# Side-chain mutations in a minibinder modelled against PdeM

The surface covered by this binder was a patch of β-strands and short loops near the C-terminal end of PdeM, a ligase-associated DNA damage response endonuclease from Pseudomonadota. Leucines, valines and a tryptophan lay across the patch, alongside charged and polar residues. The binder was a helical miniprotein of 65 residues. All structures and binding effects described here were predicted by computation, and none was measured in a laboratory.

Target sequence: MPAPYPVNLAGEELWLLPEKALYWPAQETLMVADVHFGKAAAYRSLGQPVPHGTTASNIAVLDGLLASLACRQLIFLGDFLHGPGSHAPGTLKALSDWRARYSHLAMTLIRGNHDKRAGDPPPELNIRVVPEPLLLGPFAVQHEPTPHASRHVLAGHVHPVYHLSGKGRQRLRLACFRLGSEISLLPAFGAFTGGYRVDQDSDCRIFVIGDNEIWPVS

Starting binder: MTPFEIEFQAIAASGKTIVQKFNEALSATLAYLGITADKDAENTPRIIPKLRMVMRMVAREQAKQ

Predicted complex (target, then binder):
Amino acid sequence: MPAPYPVNLAGEELWLLPEKALYWPAQETLMVADVHFGKAAAYRSLGQPVPHGTTASNIAVLDGLLASLACRQLIFLGDFLHGPGSHAPGTLKALSDWRARYSHLAMTLIRGNHDKRAGDPPPELNIRVVPEPLLLGPFAVQHEPTPHASRHVLAGHVHPVYHLSGKGRQRLRLACFRLGSEISLLPAFGAFTGGYRVDQDSDCRIFVIGDNEIWPVS
Amino acid sequence: MTPFEIEFQAIAASGKTIVQKFNEALSATLAYLGITADKDAENTPRIIPKLRMVMRMVAREQAKQ
């Protein structure tokens, strides 16, 4: 497993992971945002070119993390399935087989206000679906990055990317974590062609993902 | 050290901000690899190893402080 990048956030040590995940060692909790299981199946059902980042590849990355980390809990920060077309039988079978391998692991999906119609995972996957916020110690864990009155927000939804700008039109976009004073953003776990550009400013820390390493920008 | 490693070390050791070092490292990497197009996904696998080298140099320079 690549080396985690430890940070202190709201008085807790968290590990930023190059696999686009966040780990909380003291609570043995793994967090991922925006997996979008079934994305390839949804594209095939519409006759569209199949994007990179299949359900099998996302499961393989999760398997590697769960083999390397002591986990009592796995939390999905929304967008578990890509959309209604993601309920294809092949996708559901892959998820069911995967879930059975981790029958002792508590799994929770935090449903965002906008994601209610995207489709919850089938009940047989035994994933607890809760509304945001999920309160965990000093954190409010959410899909959407909505401020919380008293807790530091951990969220996804935005799919943050950082733009490196060389000379002229030289550009490179990298997925990133953005740790703000009140709200911190996880990168999308699932492969995406888009994302929301985030910029460096004085009240945030940006950590870009360079394959198997985390690089602080600030 | 090769000539490109000397250039990367100079970037890493400079008094510039990390953002400036990152952006200069991208330009130096593209020049070294002979990439003249403004892309992106096709070139990322070739770019990342060189950026990794520079960013490890930056981390080593910061540890001296």

Binder helix 2, including I18, F22 and L26, ran from target V217 across L164 toward Q170. Helix 4, including I48, L51 and R52, covered target L172 and the stretch from G210 to W215. Throughout, residues numbered up to 65 are the binder's and higher numbers are the target's. Each trial was built on and compared with the current lead, initially the starting binder.

## Trial 1: L51V

L51V made predicted binding much weaker. The leucine on helix 4 had rested against target W215, and with valine the model could not place the binder reliably. The shorter, β-branched side chain may have filled that space poorly or supported the helix less well.

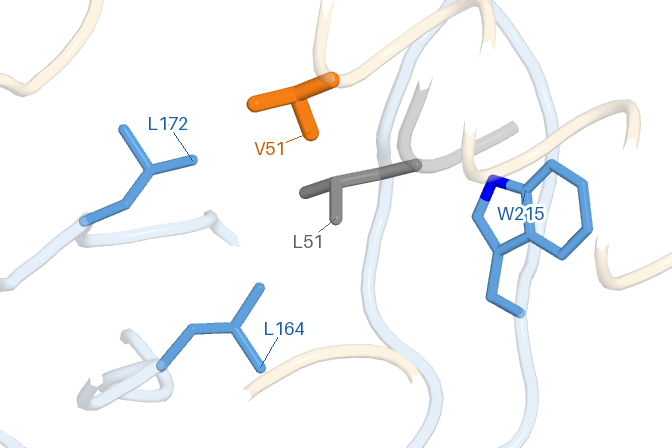
L51V is shown near target L164, L172 and W215, with the old side chain gray, the new one orange and target residues blue. In every panel, a dashed line is a polar contact in that particular model; a bond that most other predictions lack is treated as absent in the text.

## Trial 2: L30Q/L51F

L30Q/L51F was computed to be unfavorable. L30 had touched target Q170 and L51 had touched W215, but the variant had no dependable binding geometry. Either the polar glutamine or the bulky phenylalanine could have been responsible.

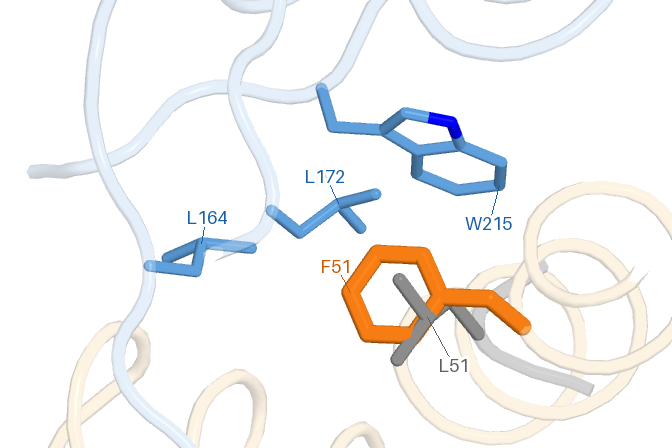
L51F is shown with target L164, L172 and W215.

## Trial 3: V19W

With V19W, the design was much less likely to bind, by the model. The small valine on helix 2 had met target V217, and no convincing complex emerged with tryptophan. An indole was probably too large for that spot.

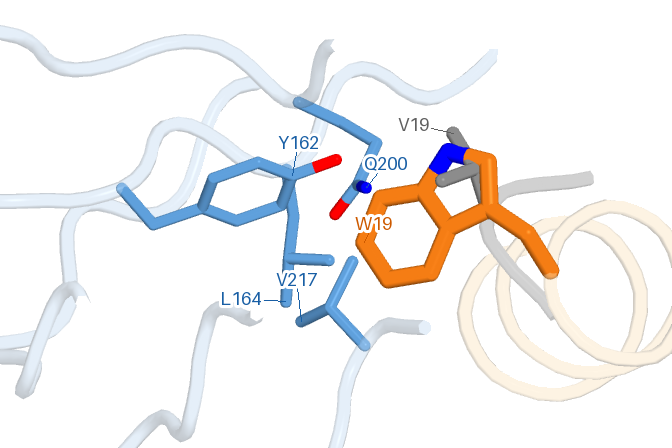
V19W is overlaid on the earlier design's pose beside target Y162, L164, Q200 and V217.

## Trial 4: S27Y

Predicted binding was far weaker with S27Y. The serine on helix 2 had hydrogen-bonded to target Q170 and the backbone of K167, whereas the variant's placement was uncertain. Tyrosine keeps a hydroxyl, but presumably held it too far out to make those bonds.

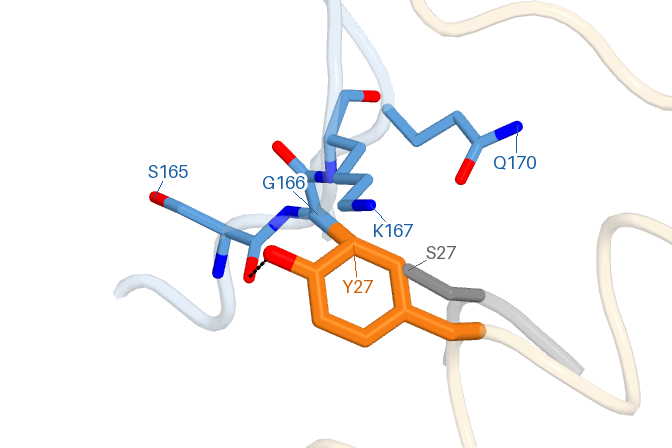
S27Y appears beside target S165, G166, K167 and Q170.

## Trial 5: I18S

I18S was computed to be strongly unfavorable. Isoleucine on helix 2 had lain against target V217, and the model found no secure docking without it. A small polar serine would be expected to cover that valine poorly.

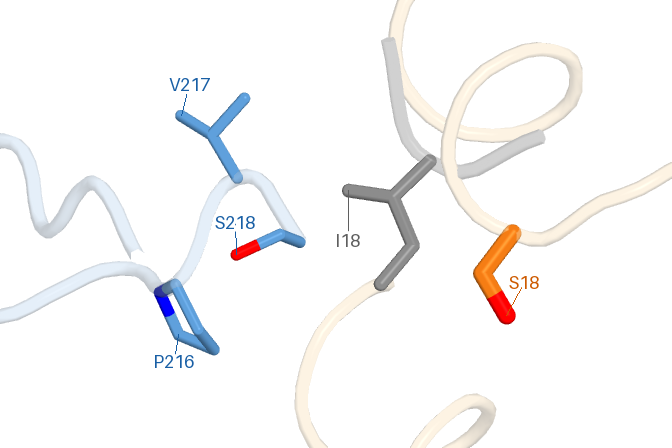
I18S is laid onto the earlier design's pose near target P216, V217 and S218.

## Trial 6: I48N

I48N left the design far less likely to bind, by the model. I48 had fitted against target G210, D211 and W215, while the asparagine variant could not be positioned with confidence. Burying an amide in place of a hydrocarbon was a plausible cost. The starting binder remained the current lead.

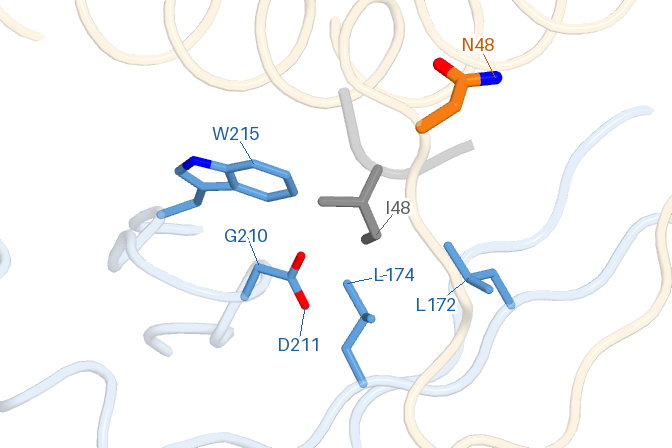
I48N is superimposed on the earlier design's pose with target L172, L174, G210, D211 and W215.

## Trial 7: R52M

R52M made predicted binding much stronger and became the current lead. Arginine had hydrogen-bonded to target N212 and leaned on E213 and W215. Methionine kept W215 and lay against G210 and D211 instead.

The surrounding interface adjusted. Binder I18 reached W215, and I48 exchanged W215 for target L172 and L174, while S27 lost its bond to Q170 and T44 left L172. A flexible, uncharged side chain seemingly let helix 4 settle better on the hydrophobic patch.

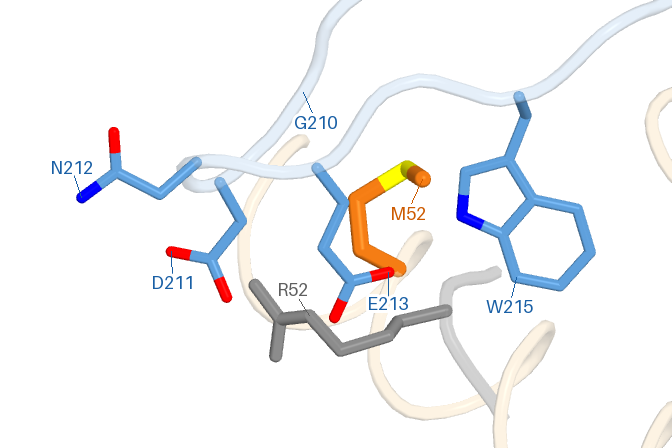
R52M is shown among target G210, D211, N212, E213 and W215.

## Trial 8: N23T/L26H

N23T/L26H was computed to be highly unfavorable. N23 had hydrogen-bonded to the backbone of target S165, but threonine only grazed that strand. Histidine kept L26's contacts with L164 and L172 and touched Q170, while losing S165, G166 and R171. Binder F22 also left target V208. Both the missing bond and a polar ring between leucines could have contributed.

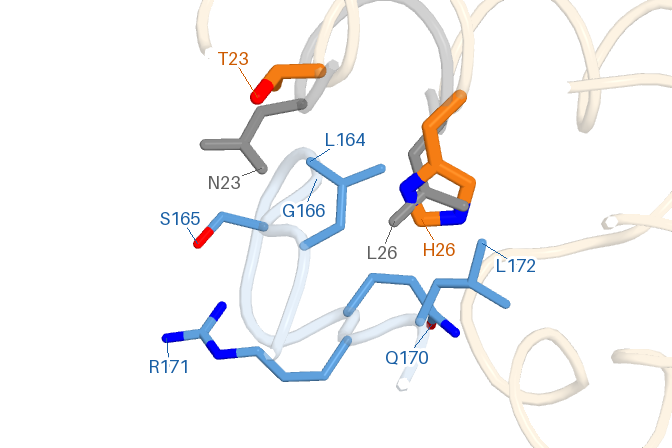
N23T/L26H is shown with target L164, S165, G166, Q170, R171 and L172.

## Trial 9: I48L

Predicted binding weakened with I48L. Leucine kept target G210 and added D211, but lost L172 and L174. A new salt bridge from binder D38 to target R169 and the restored bond from S27 to Q170 did not compensate. Since the two side chains are isomers, shape apparently mattered here as well as hydrophobicity.

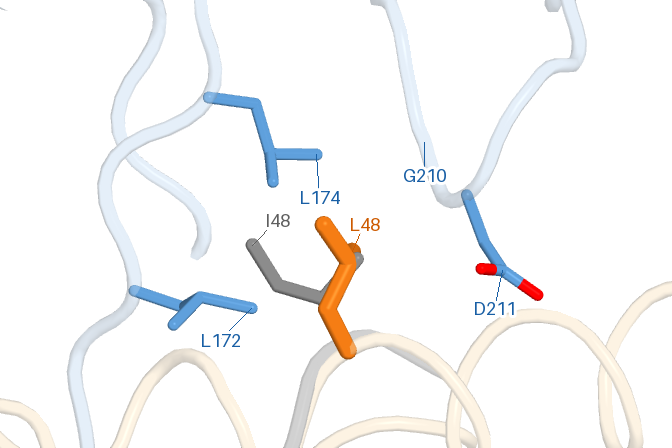
I48L appears with target L172, L174, G210 and D211.

## Trial 10: N23D/M53E

N23D/M53E left predicted binding essentially unchanged and was not carried forward. Aspartate preserved the hydrogen bond to the target S165 backbone, suggesting that an acceptor of this length served the position. Residue 53 on helix 4 made no consistent target contact as either methionine or glutamate.

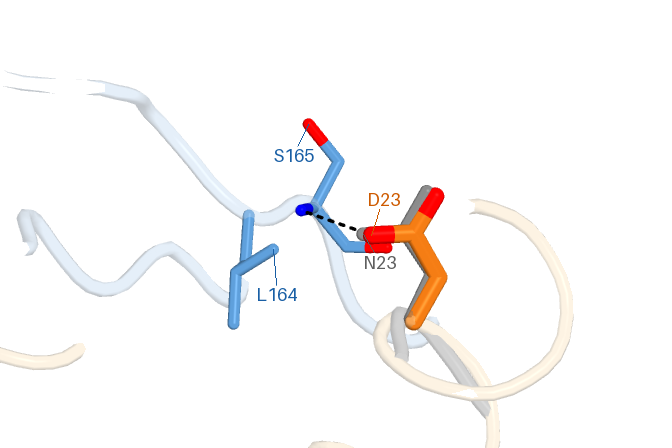
N23D is shown beside target L164 and S165.

## Trial 11: L26Q/R56F

By the model, L26Q/R56F was much less likely to bind. L26 had spanned target L164 and L172, and R56 on helix 4 had formed salt bridges with D211 and E213. The variant gave no trustworthy complex. Each mutation removed apparently complementary chemistry, but their effects could not be separated.

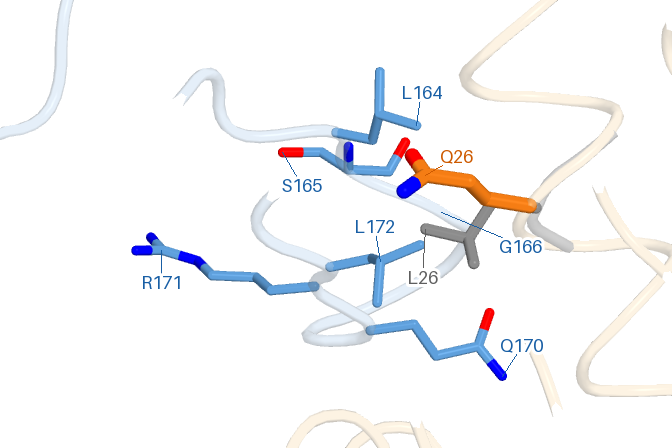
L26Q is overlaid on the earlier design's pose with target L164, S165, G166, Q170, R171 and L172.

## Trial 12: S27H/M55I

S27H/M55I greatly weakened predicted binding. S27 had bonded to the backbone of target K167, and M55 on helix 4 had covered W215. The new contacts were too uncertain to read. Histidine may have crowded the strand, as proposed for tyrosine, although isoleucine could also have fitted poorly.

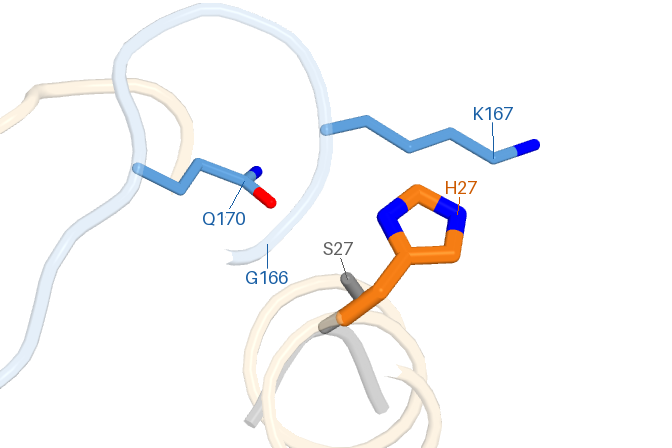
S27H appears near target G166, K167 and Q170.

## Trial 13: N23V/I48F

N23V/I48F was computed to be very unfavorable. N23 had bonded to target S165 and I48 had nestled against L172, L174 and G210, but the variant had no well-defined placement. Valine cannot make that side-chain hydrogen bond, and phenylalanine may have overfilled a site that already seemed sensitive to shape.

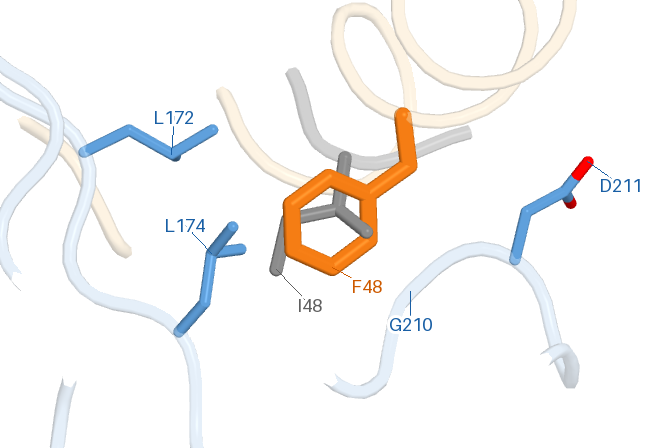
I48F is shown with target L172, L174, G210 and D211.

## Trial 14: D40I/I47V

With D40I/I47V, the design was more likely to bind, by the model, and both mutations joined R52M in the current lead. D40 on helix 3 had made no lasting target contact, whereas isoleucine lay along Q170, R171 and L172. On helix 4, V47 retained I47's contact with L172.

Binder A37 also met target R169 and Q170, and S27 regained its bond to Q170, although L26 lost R171. Bringing helix 3 into the interface was a likely explanation, but neither mutation was tested alone.

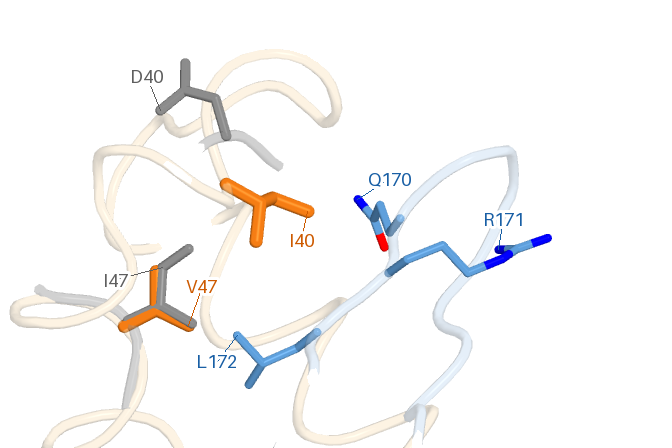
D40I/I47V is shown beside target Q170, R171 and L172.

## Trial 15: F22R/L51I

Predicted binding was much weaker with F22R/L51I. F22 had sat among target L164, V208, W215 and V217. Arginine hydrogen-bonded to the backbone of P216 and V217 but gave up V208 and W215, and binder I18 lost W215 and V217. Residue 51 only brushed L164 and L172 before and after. The contacts pointed toward loss of the aromatic ring, though the earlier L51V result kept L51I under suspicion.

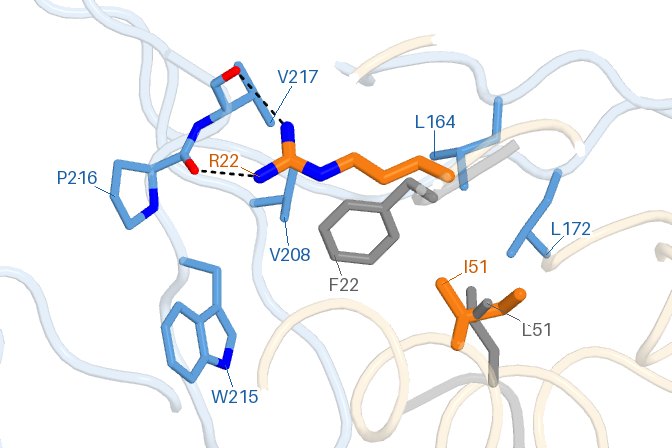
F22R/L51I appears among target L164, L172, V208, W215, P216 and V217.

## Trial 16: I18V/M52R

I18V/M52R was computed to be unfavorable. The shorter V18 kept target V217 but no longer touched W215. R52 left G210 and formed a salt bridge with D211, while binder R56 lost its own bridge to that residue and V47 left L172. The added charge may simply have displaced an existing pairing.

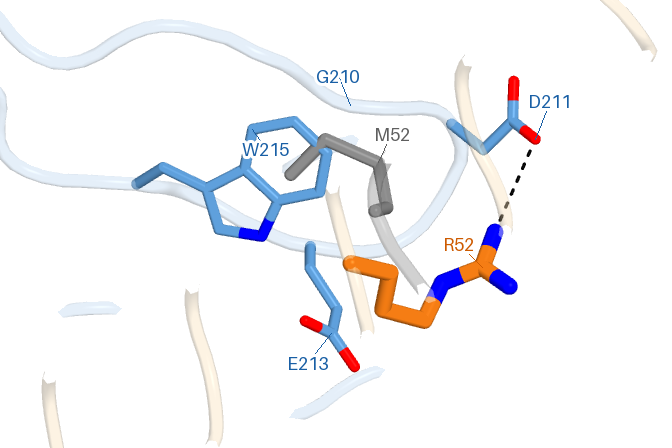
M52R is shown with target G210, D211, E213 and W215.

## Trial 17: M52R

M52R alone made predicted binding far weaker. Arginine gave up methionine's contact with target G210, formed salt bridges with D211 and E213, and hydrogen-bonded to N212. Meanwhile binder I18 lost W215, V47 lost L172 and I48 lost L174. In agreement with trial 7, the polar gains seemed not to repay the disturbed hydrophobic contacts. The contacts did not explain why the penalty was smaller alongside I18V.

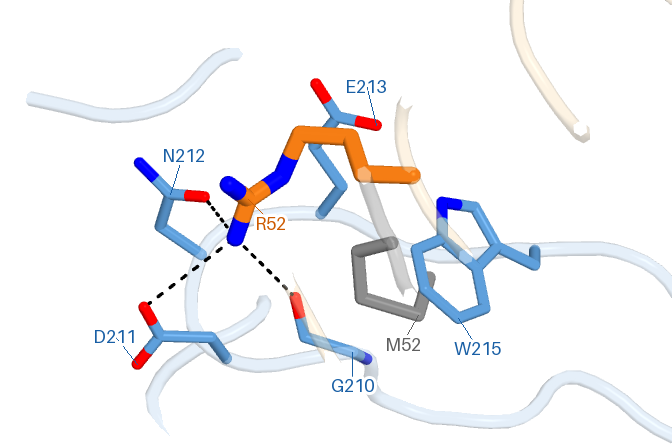
M52R appears beside target G210, D211, N212, E213 and W215.

## The best design: D40I/I47V/R52M

The best design came from trial 14 and carried D40I/I47V/R52M. Its predicted binding was much stronger than that of the starting binder, and its interface was modelled with confidence.

Final binder: MTPFEIEFQAIAASGKTIVQKFNEALSATLAYLGITADKIAENTPRVIPKLMMVMRMVAREQAKQ

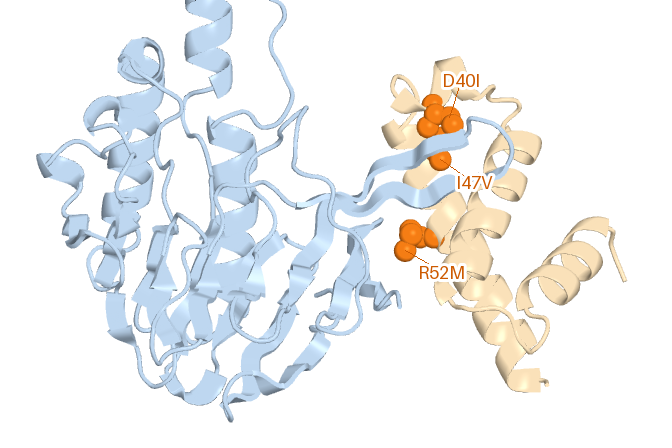
The whole final complex is shown with the target pale blue, the binder pale orange and side chains that differ from the start as orange spheres.

## What the predictions favored on PdeM

The predictions favored a closely fitted hydrophobic center. Binder I18, V19 and F22 gathered around target V217, with F22 reaching V208 and W215, and L26 spanned L164 and L172. Isoleucine was preferred at 48, against L172 and L174, and methionine at 52, beside M55 on W215. Leucine was best retained at 51 despite its slight final contact. I40 and V47 were favored as a pair near L172.

Around that center, the favored design used compact polar side chains, N23 and S27, to bond to the target backbone at S165 and K167. Aspartate appeared tolerable at 23, and R56 paired with target D211 and E213. The evidence for 22, 23, 26, 55 and 56 came only from double mutations and was less certain.

The predictions argued against bulky rings at 19 and 27, small polar replacements at 18 and 48, and valine at 51. They also disfavored arginine at 52, even where it made salt bridges with the target's acidic residues.